# Mutational analysis of a minibinder against a *Thermococcus* protein

The target was a DUF2812 domain-containing protein from *Thermococcus*.

Target sequence: MAQKIKIVYYLYEVKDEPLGNYAKAVESKLGRFVRLVNPDEYTLMTNFKSILGTSKEAHVIEIRNDISRWFYLTKGVNDLETPKAAYEYEIGKEEALEAVFREIAEGSAHGKLGVDKFSAMLQLLLWGGFLFLSYLGYKNDELEWINSLLPLVLLLSGLIEGFRRGYKKRKK

Starting binder sequence: SEEHIELLEKFMDLLIKLFVFQAQKILSGESKKRSPAEVVEEFIRRNLDEVVSLMRDYFRLMNQ

Predicted starting complex, target first:
């Protein structure tokens, strides 16, 4: 491989609104593009290769909120607003290309857990922690004491779920 | 939003502190001398600023 492929990746995190409200503004700043809604790694990479063709550079623009991720693949970009982050990747090997798109598709390098996934993690922490305390209480003859904590655990679980549902309702 | 995630992070921090506190009371044997309500009250008292901040933010964000 004598030549490198350049991927210019832009990330826009759209706070507290549906992506459709923002999409029109982004699309007006692009040349020809392909829009992908919540693509997996394979779909994203395959469409990127198709858009790239024989060129040496193409752009990946992601807009996202806590629920959805929309991707724009294009070779023409005009006057985009300041992104949350921008990254440049220079790829000389196919394996490196796959690694970049795996990273982008998974979001692990570019974003935080959303409210929905974070809330689920908190429920696992709450119930896992309670189960651990129950085990510890059993080994120390304190099960009655731990059982009297169950109403508190149920209250905390309800607060977490109430927050998650309220957030999702407002985002619709 | 970033505010919603920050609230969940505060919730996580307090949960971890609560579980560590409760585990320490069990292992020290202090739980045999006190009711669960007394231990929870002590935890709240020691972390009052964080608890109040969490609850204030919770209801503020739920009422947006």
């Amino acid at each position: 491989m004598a030549q490198k492929i350049k991927i210019v990746y832009y990330l826009y995190e759209v706070k507290d609104e549906p992506l459709g409200n923002y999409a029109k503004a982004v699309e007006s700043k692009l040349g020809r593009f392909v829009r992908l809604v919540n693509p997996d790694e394979y779909t994203l990479m395959t469409n990127f290769k198709s858009i790239l063709g024989t060129s040496k550079e193409a752009h990946v623009i992601e807009i996202r909120n806590d629920i959805s991720r929309w991707f724009y693949l294009t070779k023409g970009v005009n006057d985009l607003e300041t992104p949350k982050a921008a990254y440049e990747y220079e790829i000389g090997k196919e394996e490196a290309l796959e690694a970049v798109f795996r990273e982008i598709a998974e979001g692990s390098a570019h974003g935080k857990l959303g409210v929905d996934k974070f809330s689920a993690m908190l429920q696992l922490l709450l119930w896992g922690g309670f189960l651990f305390l129950s085990y510890l209480g059993y080994k120390n003859d304190e099960l009655e004491w731990i059982n009297s904590l169950l109403p508190l655990v149920l209250l905390l679980s309800g607060l977490i779920e109430g927050f998650r549902r309220g957030y999702k309702k407002r985002k619709k | 939003s970033e505010e919603h995630i920050e609230l969940l992070e505060k919730f996580m921090d307090l949960l971890i502190k609560l579980f560590v506190f409760q585990a320490q009371k069990i292992l020290s044997g202090e739980s045999k001398k006190r009711s669960p309500a007394e231990v929870v009250e002590e935890f709240i008292r020691r972390n009052l600023d964080e608890v109040v901040s969490l609850m204030r933010d919770y209801f503020r964000l739920m009422n947006q």

All structures and binding effects described here were predicted by computation, and none was measured.

## 1. Ser1 to Ile

When Ser1 to Ile was applied to the starting binder, predicted binding fell sharply. Ser1, at the binder's N-terminus, had made backbone hydrogen bonds to target Asp66 and Tyr167, whereas the variant could not be placed reliably on the target. A branched hydrophobic side chain may have suited this polar spot poorly, but the contacts did not explain so large a loss.

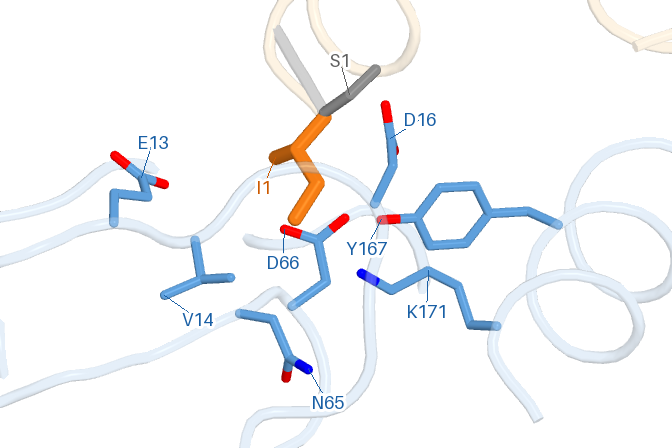
Ser1 to Ile, laid onto the earlier design's pose near target Asp66 and Tyr167, with the old side chain in gray, the new one in orange and target residues in blue. Throughout, dashed lines are the polar contacts of just the one model drawn; a bond that most other predictions lack is treated as absent in the text.

## 2. His4 to Ser

Introducing His4 to Ser gave tighter predicted binding. Both residues, near the start of the binder's first helix, lay against target Phe163 and Tyr167. The smaller serine may have fitted more easily beside these rings, although the unchanged partners offered no clear explanation. This variant became the best design so far.

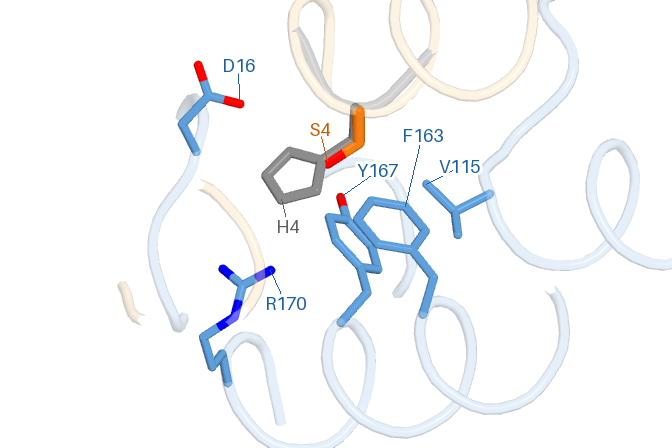
His4 to Ser beside target Phe163, Tyr167 and Arg170.

## 3. Ser31 to Pro and Met62 to His

With Ser31 to Pro and Met62 to His in place, the best design so far remained the better predicted binder. Ser31, in the loop between the binder's helices, had hydrogen-bonded to target Glu142 and, through the backbone, to Trp145. Proline, which lacks both a hydroxyl and a backbone NH, made no lasting contact.

In the second helix, His62 exchanged methionine's packing against target Gly162 and Phe163 for a backbone hydrogen bond to Arg170. Binder Gln22 also lost target Leu149, and binder Lys32 lost its hydrogen bond to the target's Asn140 backbone. Either mutation could have been responsible, and neither was kept.

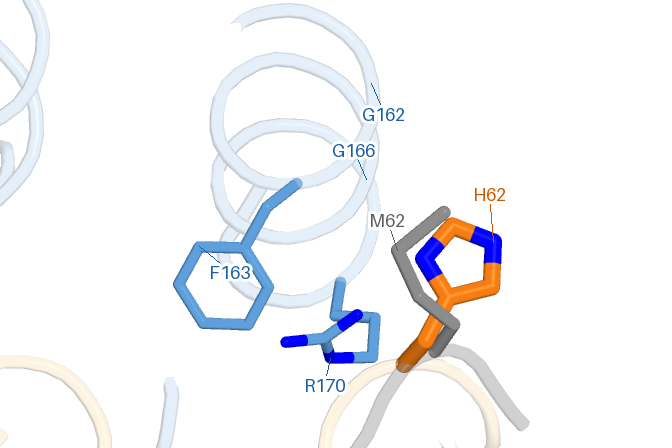
Met62 to His beside target Gly162, Phe163 and Arg170.

## 4. Val39 to Phe

Swapping in Val39 to Phe left a weaker binder in the prediction. The new ring, in the second helix, rested on target Trp145 just as valine had. However, binder Lys32 lost its bond to the target's Asn140 backbone and its salt bridge with Glu142, and binder Val40 lost target Leu152. The extra bulk probably displaced neighbouring parts of the binder, and Val39 was retained.

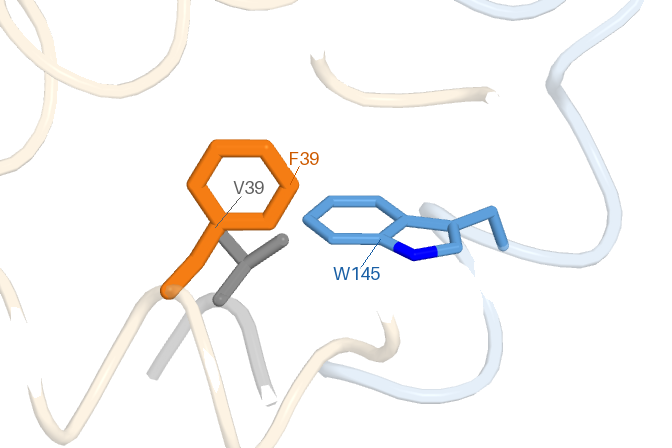
Val39 to Phe beside target Trp145.

## 5. Leu8 to Lys and Ile26 to Phe

Leu8 to Lys and Ile26 to Phe together made predicted binding much weaker, and no dependable binding mode emerged. Near one end of the first helix, Leu8 had sat among target Val115, Phe118, Leu122 and Phe163. Near the other, Ile26 had met target Leu136, Asn140, Trp145 and Ile146. Burying a charge at the first site and crowding the second were both plausible causes, which this discarded variant could not separate.

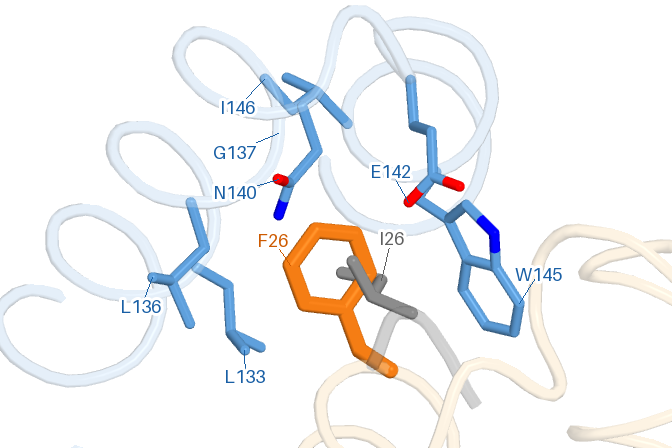
Ile26 to Phe among target Leu136, Asn140, Trp145 and Ile146.

## 6. Ile26 to Ser

Set against the best design so far, the Ile26 to Ser variant was far inferior in predicted binding. Its position on the target was uncertain. A small polar side chain presumably could not fill the space that isoleucine had occupied among target Leu136, Asn140, Trp145 and Ile146. This single mutation showed that the model depended heavily on Ile26, which was kept.

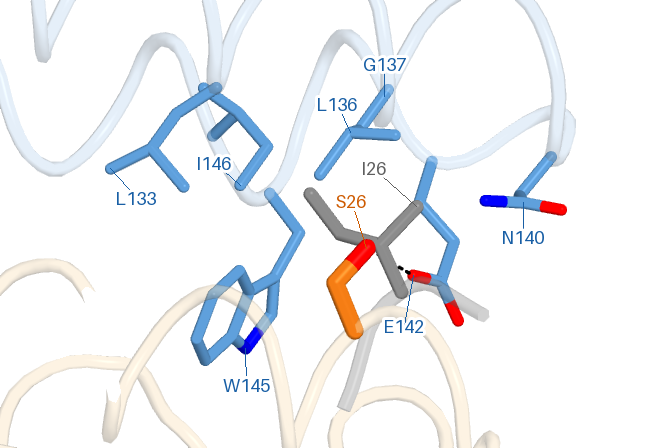
Ile26 to Ser among target Leu136, Asn140, Trp145 and Ile146.

## 7. Ile5 to Leu and Leu8 to Ile

When Ile5 to Leu and Leu8 to Ile were applied, predicted binding dropped steeply, leaving no trustworthy model of the complex. Ile5 had covered target Gly114, Val115 and Phe118, adjoining the hydrophobic pocket that held Leu8. The mutations preserved size and hydrophobicity but moved the branch point of each side chain, suggesting that shape mattered at one or both positions. Both were rejected.

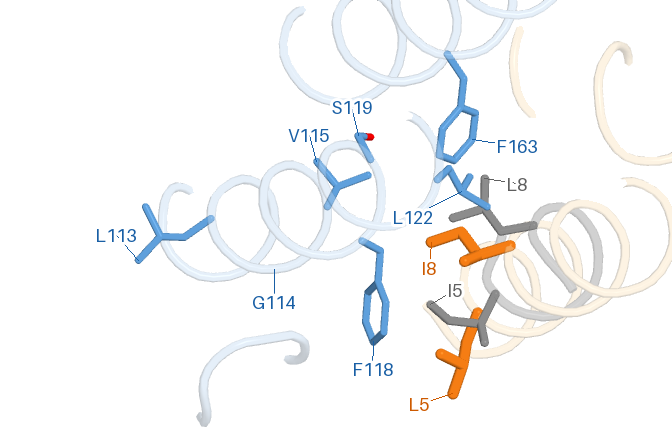
Ile5 to Leu and Leu8 to Ile near target Val115, Phe118, Leu122 and Phe163.

## 8. Ala23 to Val

Introducing Ala23 to Val produced much looser predicted binding. Ala23, in the first helix, had only grazed target Leu133 and Leu136. Valine made firmer contact with Leu136, but binder Lys32 lost its links to the target's Asn140 backbone and Glu142. The larger residue may have acted as a wedge that shifted the binder's loop, and alanine was retained.

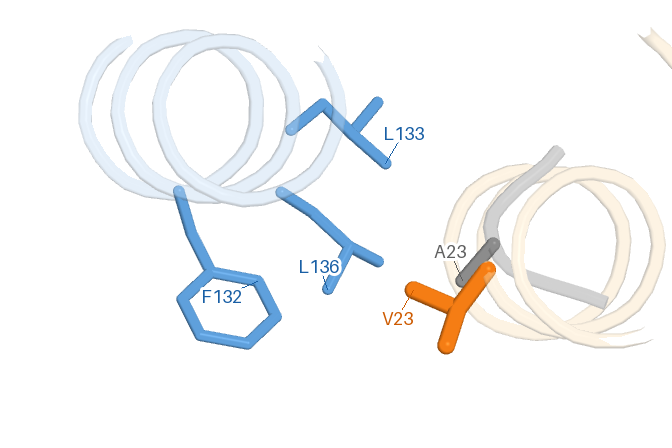
Ala23 to Val beside target Leu133 and Leu136.

## 9. Tyr58 to Phe

After Tyr58 to Phe, the best design so far was by a wide margin the better predicted binder. Tyr58, in the second helix, had lain against target Leu159 and Phe163 and hydrogen-bonded to the Leu159 backbone. The variant could not be positioned with confidence. Because only the hydroxyl had been removed, that bond probably helped to fix the helix on an otherwise greasy surface. Tyr58 stayed.

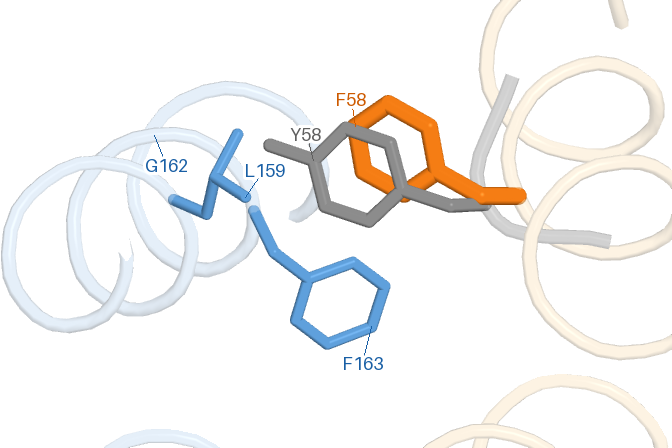
Tyr58 to Phe beside target Leu159, Gly162 and Phe163.

## 10. Glu9 to Ser and Leu27 to Gln

With Glu9 to Ser and Leu27 to Gln swapped into the first helix, the binder ended up weaker in the model. Glu9 had leaned on target Phe118, which the shorter serine scarcely reached. Leu27 had only skimmed target Leu136 and Asn140, and glutamine kept just a faint contact with Leu136. Target Leu149 also lost binder Gln22 and gained Pro36. Reduced cover of Phe118 was a possible cause, but the mutations were not tested separately, and both were dropped.

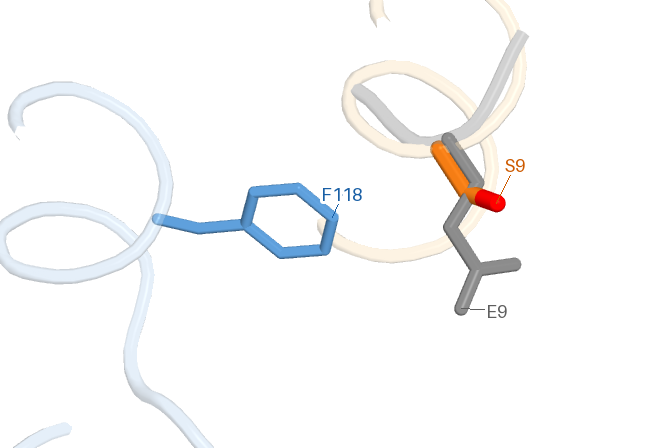
Glu9 to Ser beside target Phe118.

## 11. Leu18 to Phe and Phe19 to Tyr

Leu18 to Phe and Phe19 to Tyr, midway along the first helix, made predicted binding stronger. Leu18 had hardly reached target Leu152 and Leu156, whereas phenylalanine settled against Leu152. Tyr19 kept the earlier ring's contacts with target Leu126, Gly129 and Leu133, and added Phe130 and a hydrogen bond to the Leu126 backbone. Binder Phe11 also gained target Leu122. Fuller packing and the new polar anchor could each have helped, and both mutations were carried forward.

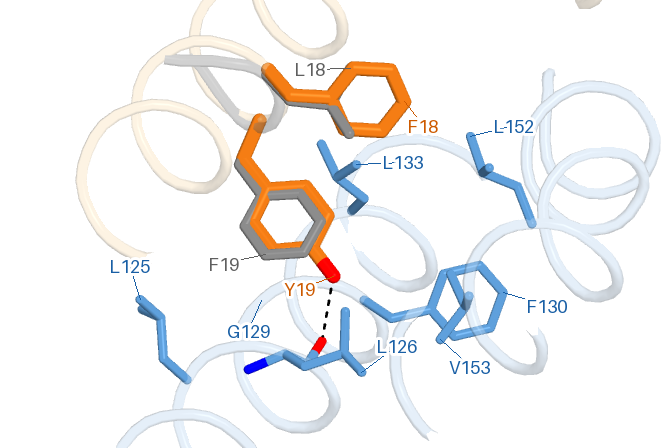
Leu18 to Phe and Phe19 to Tyr near target Leu126, Phe130, Leu133 and Leu152.

## 12. Met12 to Glu

The Met12 to Glu variant was essentially indistinguishable from the best design so far in predicted binding. Glutamate met target Phe118 and Leu122 as methionine had. Its methylene groups may have supplied the packing while the carboxylate faced solvent, as can happen at the edge of an interface. With no clear gain, Met12 was kept.

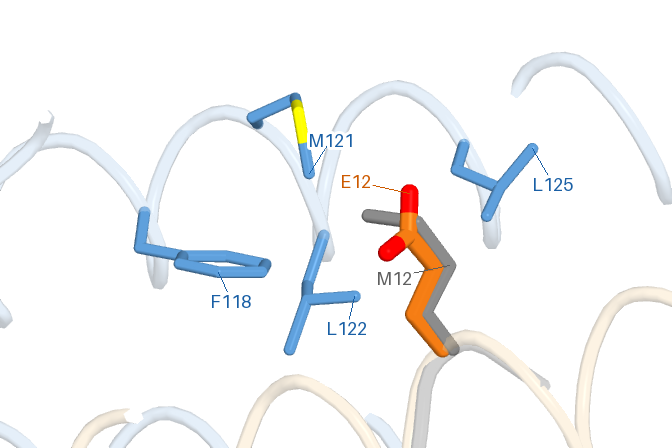
Met12 to Glu beside target Phe118 and Leu122.

## 13. Gln22 to Leu

When Gln22 to Leu was applied, predicted binding rose. Both side chains reached from the first helix to target Leu133, Trp145 and Leu149, but leucine probably suited these hydrophobic neighbours better than an amide that had to give up water. Nearby, binder Ile26 gained target Gly137, Lys32 gained a backbone hydrogen bond to target Glu142, and Pro36 shifted from target Ser148 to Leu149. Leu22 joined the best design so far.

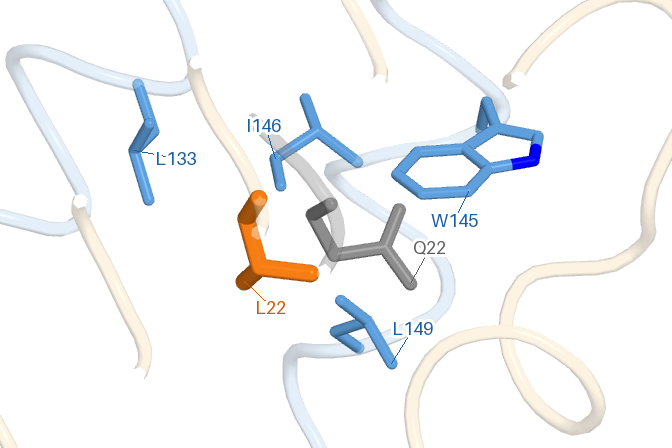
Gln22 to Leu among target Leu133, Trp145 and Leu149.

## 14. Ser4 to Asp and Leu7 to Phe

Introducing Ser4 to Asp and Leu7 to Phe led to tighter predicted binding. Asp4 remained against target Phe163 and Tyr167 and added a salt bridge with Arg170. One helical turn away, Phe7 replaced leucine against target Phe163, and binder Met62 gained target Gly166. Charge pairing and aromatic packing were both reasonable explanations, though neither was isolated. Both mutations were carried forward.

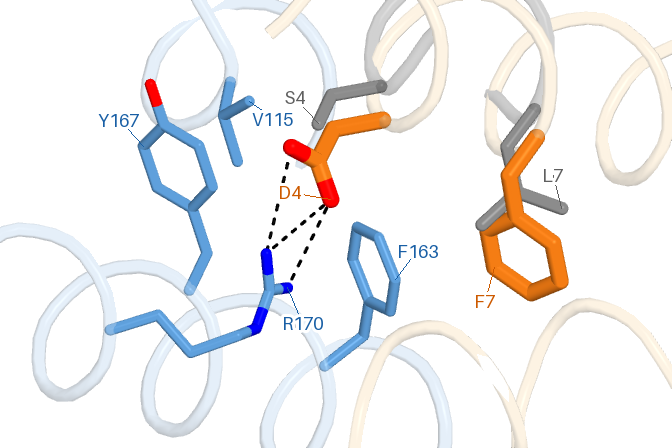
Ser4 to Asp and Leu7 to Phe near target Phe163, Tyr167 and Arg170.

## 15. Asp4 to Glu and Leu8 to Ala

Once Asp4 to Glu and Leu8 to Ala were made, the best design so far was much the better predicted binder. Glu4 preserved aspartate's contacts, including the salt bridge, and also reached target Val115. Ala8 kept target Phe118 and Phe163 but lost Val115 and Leu122.

The helix appeared to resettle: binder Ile5 left target Gly114 and Val115, and Glu9 left Phe118, while Met12 gained target Met121 and Leu125, and Gln64 gained Arg170. An underfilled pocket at position 8 seemed the likelier cause, although a cost from Glu4 could not be excluded. Neither mutation was kept.

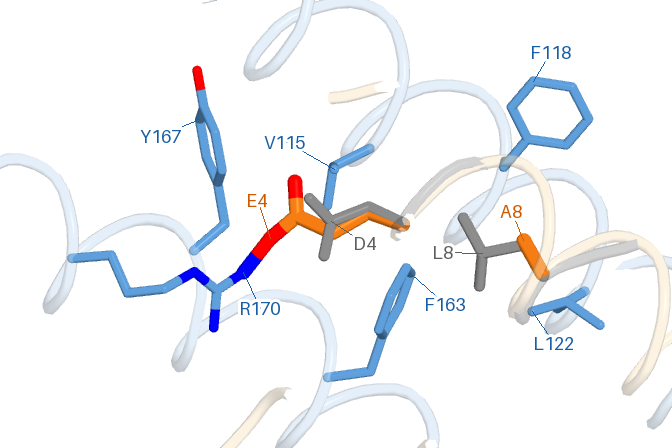
Asp4 to Glu and Leu8 to Ala near target Val115, Phe118, Leu122 and Arg170, with the old binder laid onto the new pose.

## 16. Leu8 to Phe

Swapping in Leu8 to Phe yielded a binder predicted to be weaker. The ring retained all of leucine's partners and added target Ser119, while binder Met12 gained target Leu125. However, binder Ile5 lost target Val115 and Glu9 lost Phe118, suggesting that the larger residue propped the helix away from the surface. Leu8 was retained, consistent with a pocket that favoured its particular size and shape.

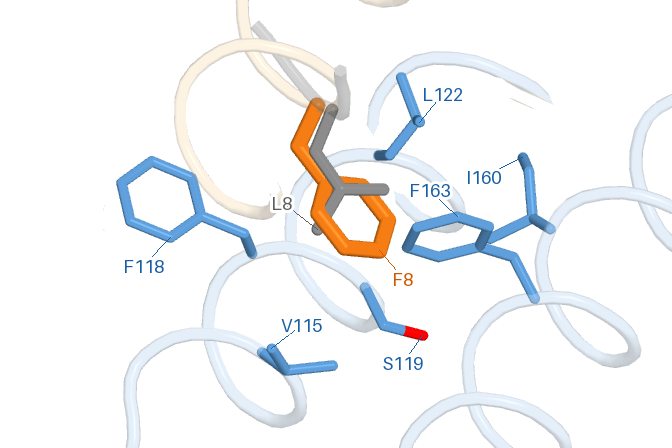
Leu8 to Phe among target Val115, Phe118, Ser119, Leu122 and Phe163.

## 17. Leu15 to Glu

Leu15 to Glu made predicted binding weaker. Glutamate kept leucine's contacts with target Leu125 and Leu126 and added a hydrogen bond to the Leu126 backbone, while binder Ile26 lost target Gly137. The new bond probably did not repay the cost of placing a carboxylate among leucines near the middle of the interface. The mutation was discarded.

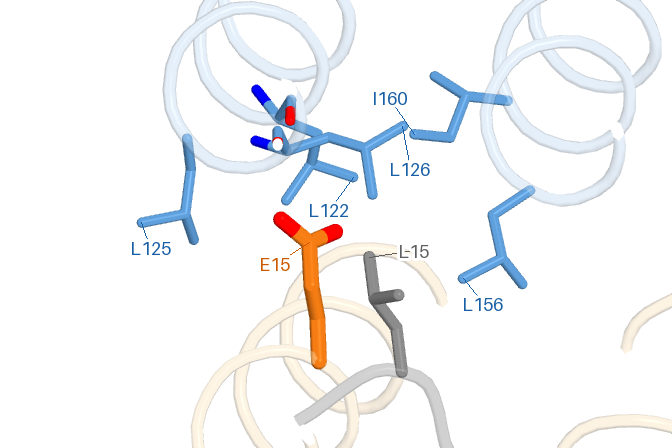
Leu15 to Glu beside target Leu125 and Leu126.

## 18. Glu2 to Asp

Compared with the best design so far, the Glu2 to Asp variant showed about the same predicted binding. Glu2, at the start of the first helix, had only brushed target Lys112, and the shorter aspartate made no persistent contact. That marginal interaction apparently contributed little, and Glu2 was left in place.

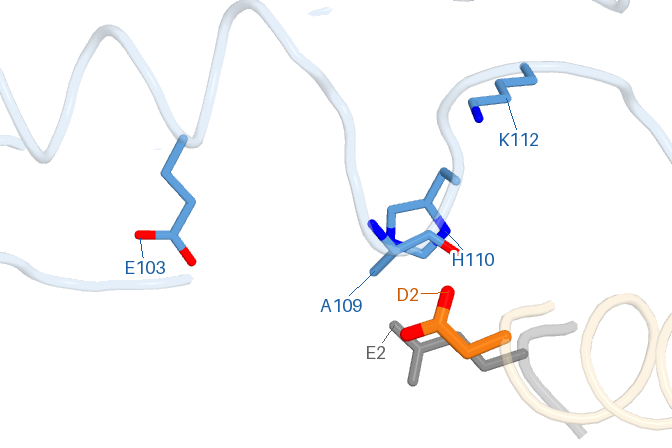
Glu2 to Asp near target Lys112.

## 19. Phe7 to Tyr

When Phe7 to Tyr was applied, predicted binding stayed flat. Either ring rested against target Phe163, although binder Met62 lost its contact with that residue in the variant. The added hydroxyl found no hydrogen-bonding partner on the target, which may explain why it brought no benefit. Phe7 was retained.

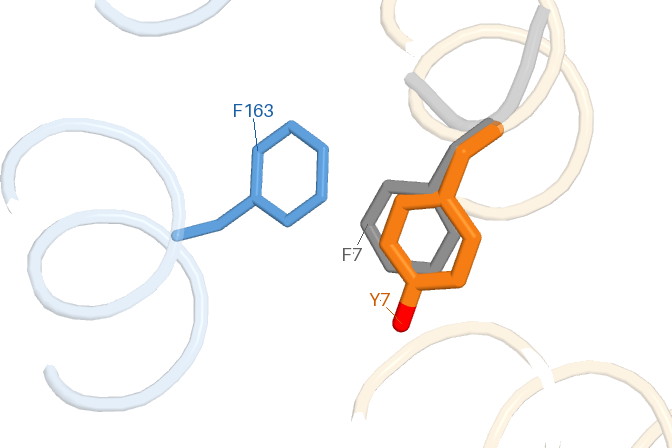
Phe7 to Tyr beside target Phe163.

## The final design and the target's preferences

The best design overall was variant 14, which differed from the starting binder by His4 to Asp, Leu7 to Phe, Leu18 to Phe, Phe19 to Tyr and Gln22 to Leu. It was predicted to bind far better than the starting design, and its interface was modelled with confidence.

Final binder sequence: SEEDIEFLEKFMDLLIKFYVFLAQKILSGESKKRSPAEVVEEFIRRNLDEVVSLMRDYFRLMNQ

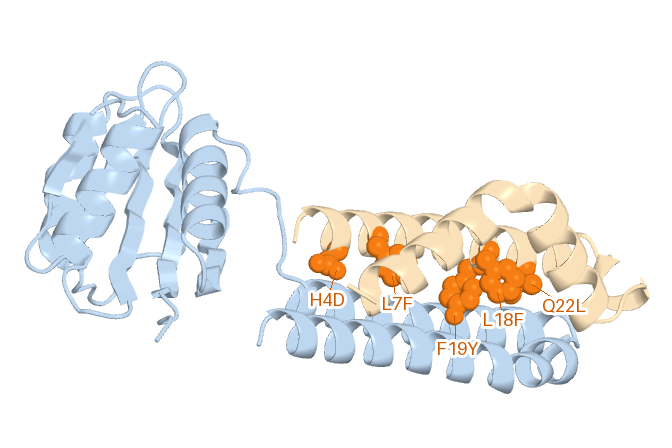
The final complex, with the target in pale blue, the binder in pale orange and the side chains that differ from the start as orange spheres.

The predictions favoured a closely fitted hydrophobic face along the binder's first helix. Leucine was preferred at position 8, among target Val115, Phe118, Leu122 and Phe163, at position 15, against Leu125 and Leu126, and at position 22, against Leu133, Trp145 and Leu149. Binder Ile26 anchored the far end near target Leu136 and Ile146. Aromatic residues were accommodated at binder positions 7, 18 and 19, although their gains came from paired mutations.

Polar groups were favoured where they had a suitable partner. The clearest case was binder Tyr58, bonded to the target's Leu159 backbone. The best design also paired Tyr19 with the target's Leu126 backbone, Asp4 with target Arg170, and the loop residues Ser31 and Lys32 with the target's Asn140, Glu142 and Trp145 region. Binder positions 2 and 12 tolerated the acidic replacements tried.

The predictions argued against extra bulk at binder positions 8, 23 and 39, a charge at 15, a small polar residue at 26, isoleucine at the N-terminus and removal of the Tyr58 hydroxyl. Above all, they favoured side chains that filled their own sites while leaving neighbouring contacts intact, since a new contact often failed to improve predicted binding when others were lost.